User: The target is a glycosyltransferase family 25 protein from Acinetobacter bereziniae.

Target sequence: MNFVISLASAKERRLHIVNEFQAQNIEFIFFDAIQPEQISSMEEKYGISLINSGLTAGEKACFFSHVEIWNIAVSKEMKYIAIFEDDVFFS

Starting binder: QSEPPMSFDENGNATISDVDFLRALREVTKGGLVVKADPDLPPWINYMSAVLAKLEQDPDADEELIRKIRQALEQAGVDVEEVLRRYQ

Predicted starting complex, target first:
């Protein structure tokens, strides 16, 4: 399964991604990017702290987006995943 | 290397404070990963294991990153050789 990490509010960027993947006949799903205000709850959920890591809030949120996708892949017994990042946090 | 990329508290909670390690993990996963998870392990450990398996197959991989991931998994109680066998 292909996952695209993207902000749910990034409508124009999501339309572009849909058009690109449909044109290539690539099946995918959007993953709503973890937002900075969720970082503390993600740290508690997974028992992992990124304090003093030197990462920005956006980078910490991106890390937890990857971890959440792995939680999905394990739970659904997926054999292969590909994670695509939307540059929404950096644009 | 004397300092590990992560540490654990009395409750088994991990702290990862090495920015270069975390950024490097993220870059490796952008190219897709095989999922051969151990359901008894936390998802973030399974994530690091998949990254390690990908790096072990790349002759140009960053050896320092491989060493750091191996050290982190060993600290978490993971049998690294067993994990790598799943990805063969």

Expert: Every structure and binding outcome discussed here is a computational prediction, not a measurement.

User: Binder strand residue I16 packs against target I48 and L50 and makes a backbone hydrogen bond with S49. Would you keep the I16Q variant or drop it?

Expert: Drop it; predicted binding suffers, and no reliable pose emerges. Polar glutamine probably suits those hydrophobic neighbours poorly.

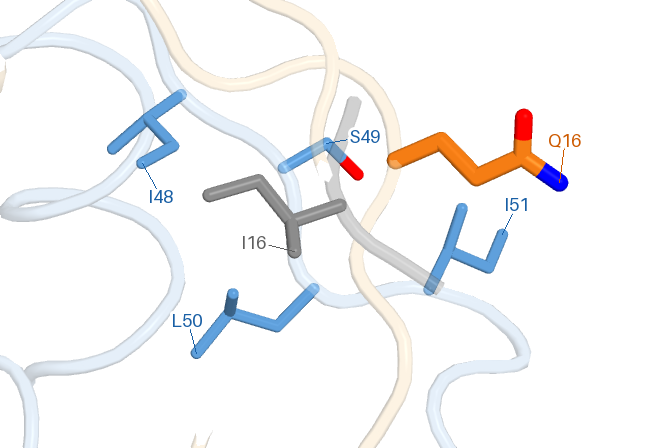
I16Q overlaid on the earlier pose near target I48, S49 and L50, with the old side chain gray, the new orange and target residues blue. The close-ups each come from a single predicted structure, whose polar contacts are dashed; only those that persist from model to model count as bonds in the text.

User: Binder loop residue S17 only grazes target N52 and S53. Does S17N weaken binding?

Expert: No, it is predicted to strengthen it, so this variant becomes the incumbent, the best design so far. Asparagine grazes the same residues, leaving the gain unexplained.

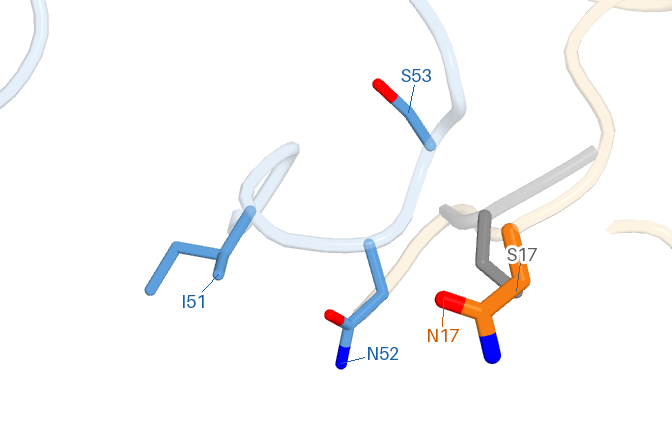
S17N beside target N52 and S53.

User: R26, in the binder's first helix, packs against target C62 and E85 and forms a salt bridge with E85. Does R26K compromise binding relative to the incumbent?

Expert: Yes, the predictions say it does. Lysine keeps those contacts and adds target H66, while binder I16 reaches target F63. However, binder V19 loses its hold on target S53 and G54, so arginine may seat the helix better.

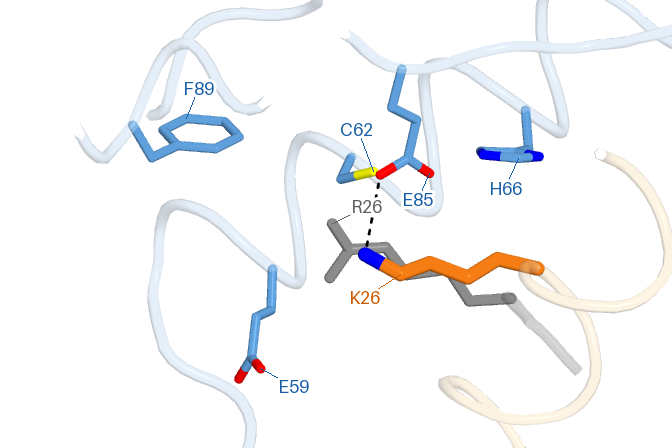
R26K with target C62, H66 and E85.

User: Binder R23, on the same helix, forms a salt bridge with target E59. Keep R23V or drop it?

Expert: Drop it; modelled binding suffers badly, and the placement becomes uncertain. Valine offers the glutamate neither charge nor a hydrogen bond, which likely matters.

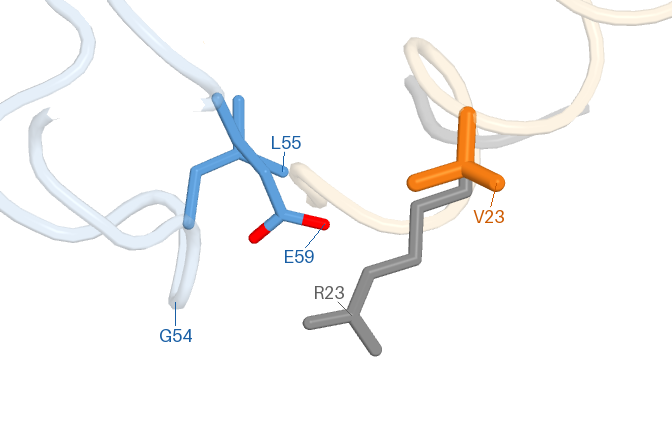
R23V overlaid on the earlier pose near target L55 and E59.

User: Binder strand residue A14 makes backbone hydrogen bonds with target G47 and S49. Does A14F weaken binding?

Expert: Yes, sharply in the prediction, which finds no dependable pose. A bulky ring may not fit where the backbones pair so closely.

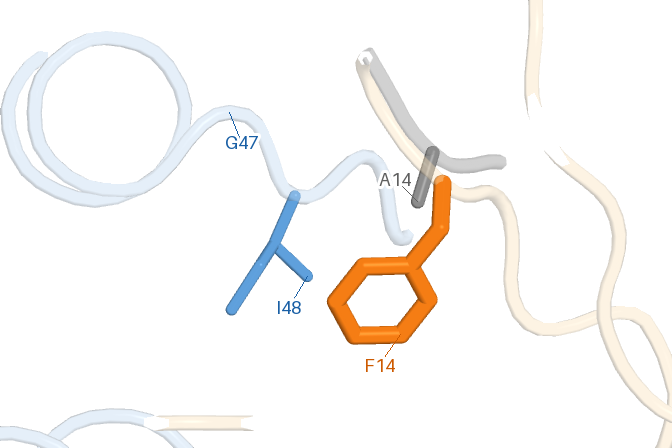
A14F beside target G47 and I48.

User: Binder R23 pairs with target E59, and Y47 in the binder's second helix rests on target W70. Does R23H/Y47R compromise binding?

Expert: Yes, predicted binding falls steeply, with no trustworthy pose. Losing the salt bridge or the aromatic packing could be responsible; this variant cannot separate them.

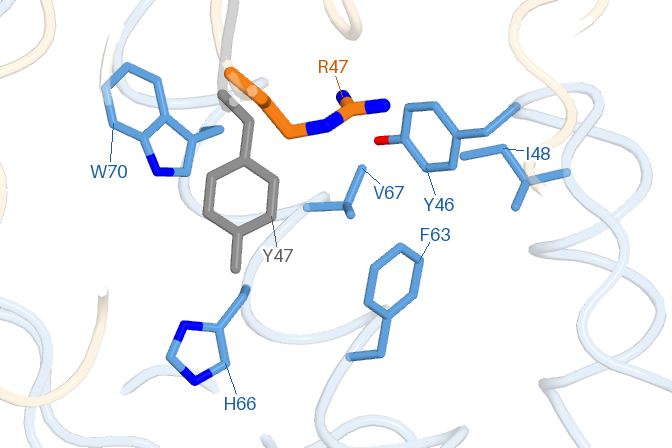
Y47R overlaid on the earlier pose near target H66, V67 and W70.

User: Binder N17 brushes target N52 and S53, while binder K30 packs against target E85 and forms a salt bridge with it. Would you keep N17Q/K30L?

Expert: No; computed binding is far worse and the pose is unresolved. Leucine cannot pair with the acid, a plausible cost, but N17Q may contribute too.

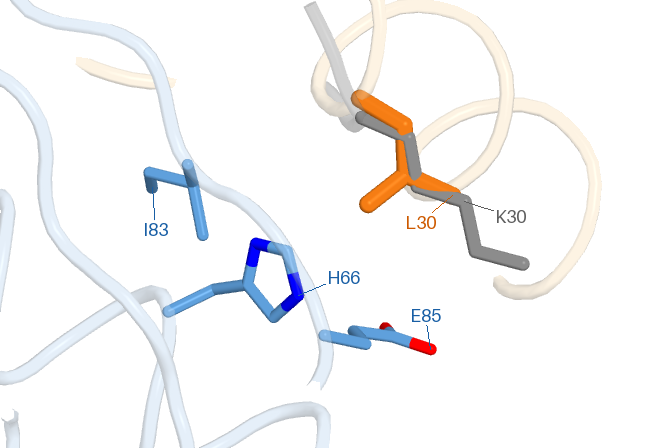
K30L with target H66, I83 and E85.

User: Binder loop residue D18 has only glancing contact with target S53. Does D18E weaken binding?

Expert: Yes, the predicted loss is large, and no convincing pose remains. The contacts don't explain it. Aspartate's shorter side chain might help cap the helix that follows.

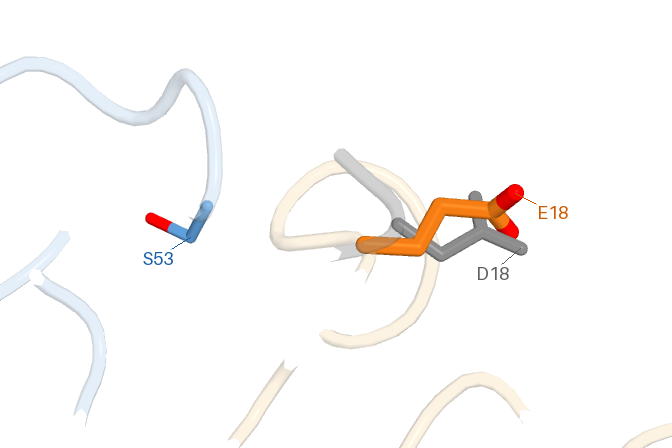
D18E overlaid on the earlier pose beside target S53.

User: P43, in the binder's second helix, touches target Y46 and N71. Does P43I compromise binding?

Expert: No, it is a predicted improvement and joins S17N in the incumbent. Isoleucine keeps both contacts and reaches target W70 and V74, probably covering that hydrophobic helix surface more fully.

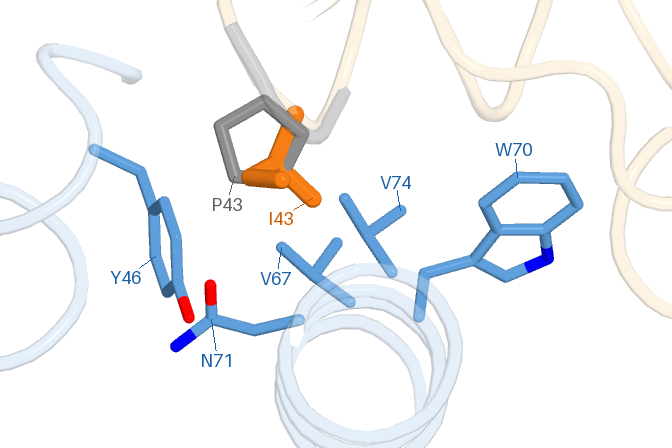
P43I among target Y46, W70, N71 and V74.

User: Binder L22 nestles against target L50, L55 and F63, next to the bridge from binder R23 to target E59. Keep L22F/R23H or drop it?

Expert: Drop it; binding is expected to suffer. Phenylalanine trades target L50 for C62, and histidine replaces the salt bridge with a hydrogen bond to E59. Binder I16 shifts from target I48 toward F63, and binder T15 and V19 lose contacts with target S49 and S53, respectively. The edits together seem to disturb the neighbouring fit.

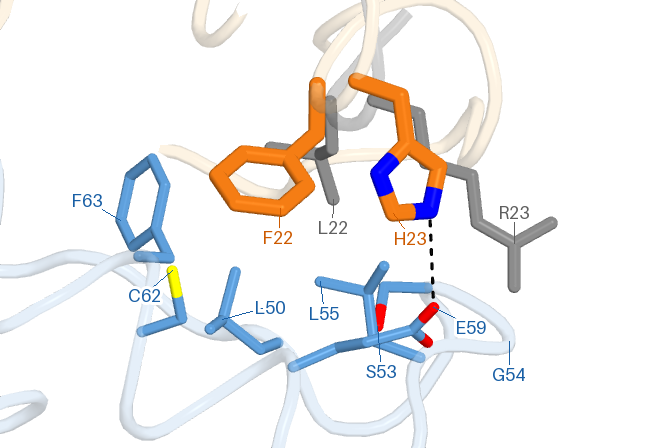
L22F/R23H with target L50, L55, E59, C62 and F63.

User: Does L22F alone, at that patch of target L50, L55 and F63, weaken binding?

Expert: Yes, and the predicted loss is large. The ring again gives up target L50, this time touching E59, while binder I16 gains target F63. Phenylalanine probably fits this patch less well than leucine. The double edit fares less badly, so H23 may partly accommodate the ring.

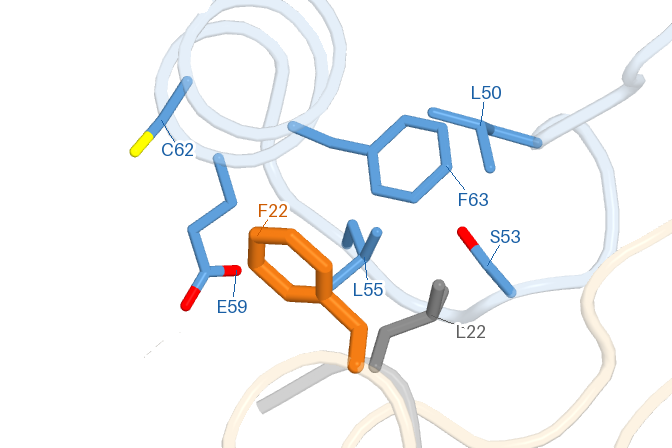
L22F with target L50, L55, E59 and F63.

User: Binder W44, in the second helix, lies against target I48. Does W44Y compromise binding?

Expert: No, modelled binding improves, and the incumbent takes on Y44. Tyrosine still lies against target I48. The smaller ring may fit more easily, though the contacts reveal no cause.

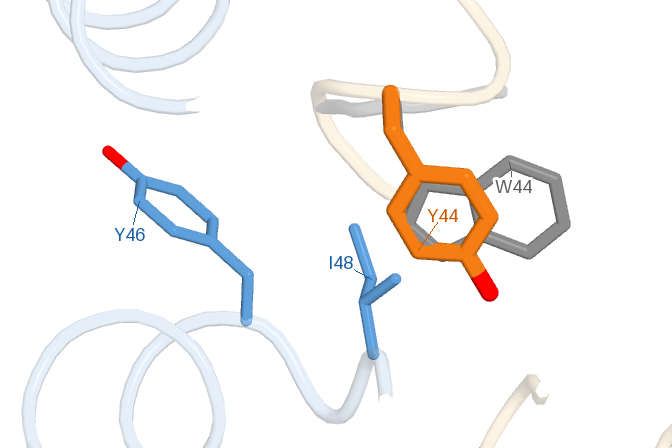
W44Y near target Y46 and I48.

User: Binder strand residue N13 touches target G47, while Q75 in the binder's third helix has no lasting target contact. Keep N13K/Q75A or drop it?

Expert: Keep it; predicted binding improves, and both edits enter the incumbent. K13 still touches target G47, A75 stays off the interface, and binder A14 now packs against target I48. The strand may sit more snugly, but neither edit can be credited alone.

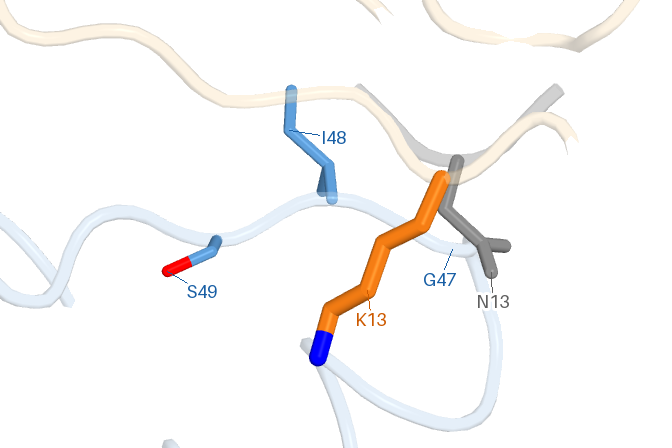
N13K beside target G47, I48 and S49.

User: Binder L22 contacts target L50, L55 and F63, and binder Y47 now rests on target V67 and W70. Does L22V/Y47D weaken binding?

Expert: Yes, severely in the model, which cannot place the binder with confidence. Valine may underfill one hydrophobic patch while aspartate brings charge to another; their shares are unknown.

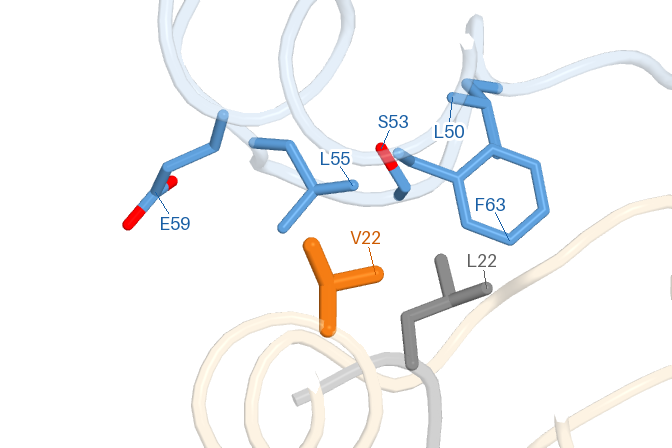
L22V with target L50, L55 and F63.

User: Binder N17 now packs against target N52. Binder loop residue L33 leans on target W70 and makes a backbone hydrogen bond with I81. Does N17I/L33N compromise binding?

Expert: Yes, heavily, by prediction. I17 only skims target N52 and S53, while N33 keeps leucine's contacts. Binder A14 loses target I48, although new contacts appear, including a backbone bond from binder G31 to target I83. Asparagine may be a poor partner for W70, but either edit could be responsible.

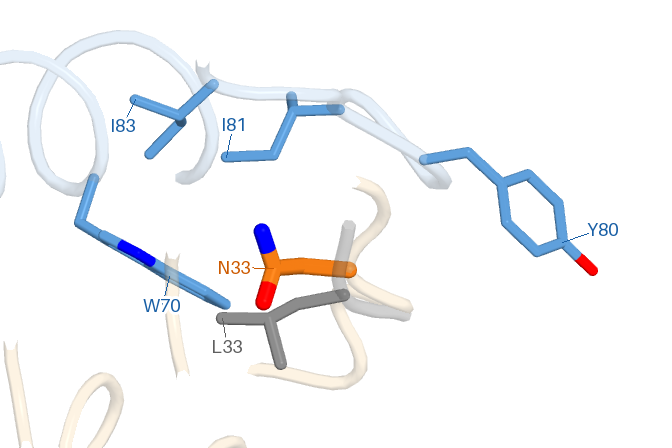
L33N with target W70, Y80 and I81.

User: V19, in the binder's first helix, packs against target G54 and L55 and makes a backbone hydrogen bond with S53. Keep V19Y or drop it?

Expert: Drop it; computed binding suffers greatly. Tyrosine holds no consistent target contact, binder A14 loses target I48, and binder I43 loses target Y46. The ring is probably too large for valine's site.

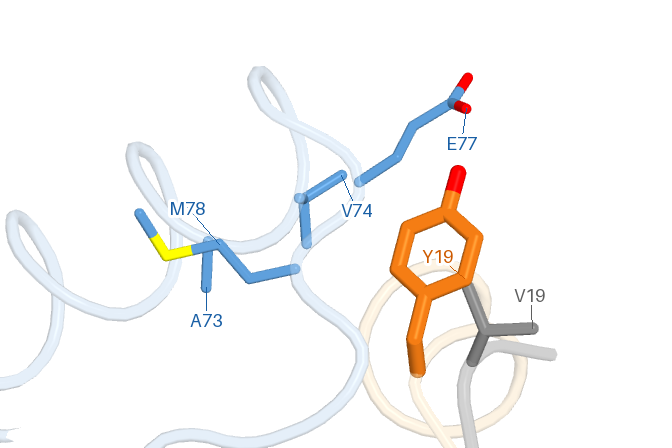
V19Y, with the old binder overlaid on the new pose, showing target A73, V74, E77 and M78.

User: Which design is best overall?

Expert: The incumbent carrying N13K/S17N/P43I/W44Y/Q75A, which has a confident modelled interface and is predicted to bind far better than the start.

Final binder: QSEPPMSFDENGKATINDVDFLRALREVTKGGLVVKADPDLPIYINYMSAVLAKLEQDPDADEELIRKIRQALEAAGVDVEEVLRRYQ

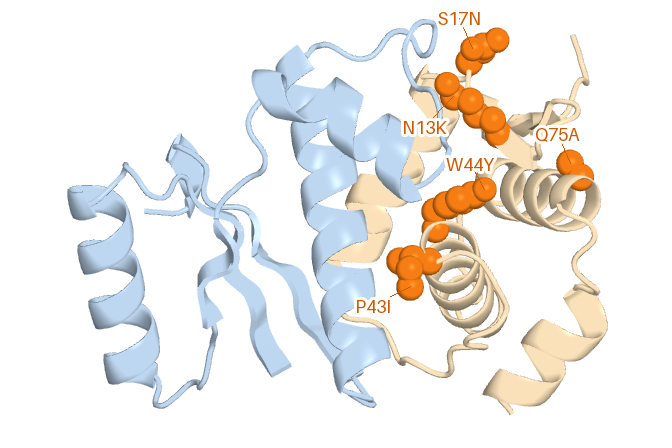
The final complex, with the target pale blue, the binder pale orange and side chains that differ from the start as orange spheres.

User: What does this target want from a binder?

Expert: The predictions favor backbone pairing with target G47 and S49, using small A14 and hydrophobic I16 on the binder. Binder V19 and L22 suit the patch around target L55, and aromatic replacements at 14, 19 and 22 fare poorly. Target E59 and E85 appear to want basic partners, supplied by binder R23, R26 and K30, with arginine preferred over lysine at 26.

Around target W70, the models favor hydrophobic cover from binder I43, L33 and Y47, although the last two change only in paired edits. Binder L33 and V35 also make backbone bonds with target I81 and K79, respectively. Elsewhere on the binder, they prefer Y44, N17, D18 and the K13/A75 combination. They argue against crowding the close-fitting sites, putting polar groups on hydrophobic patches or removing salt bridges.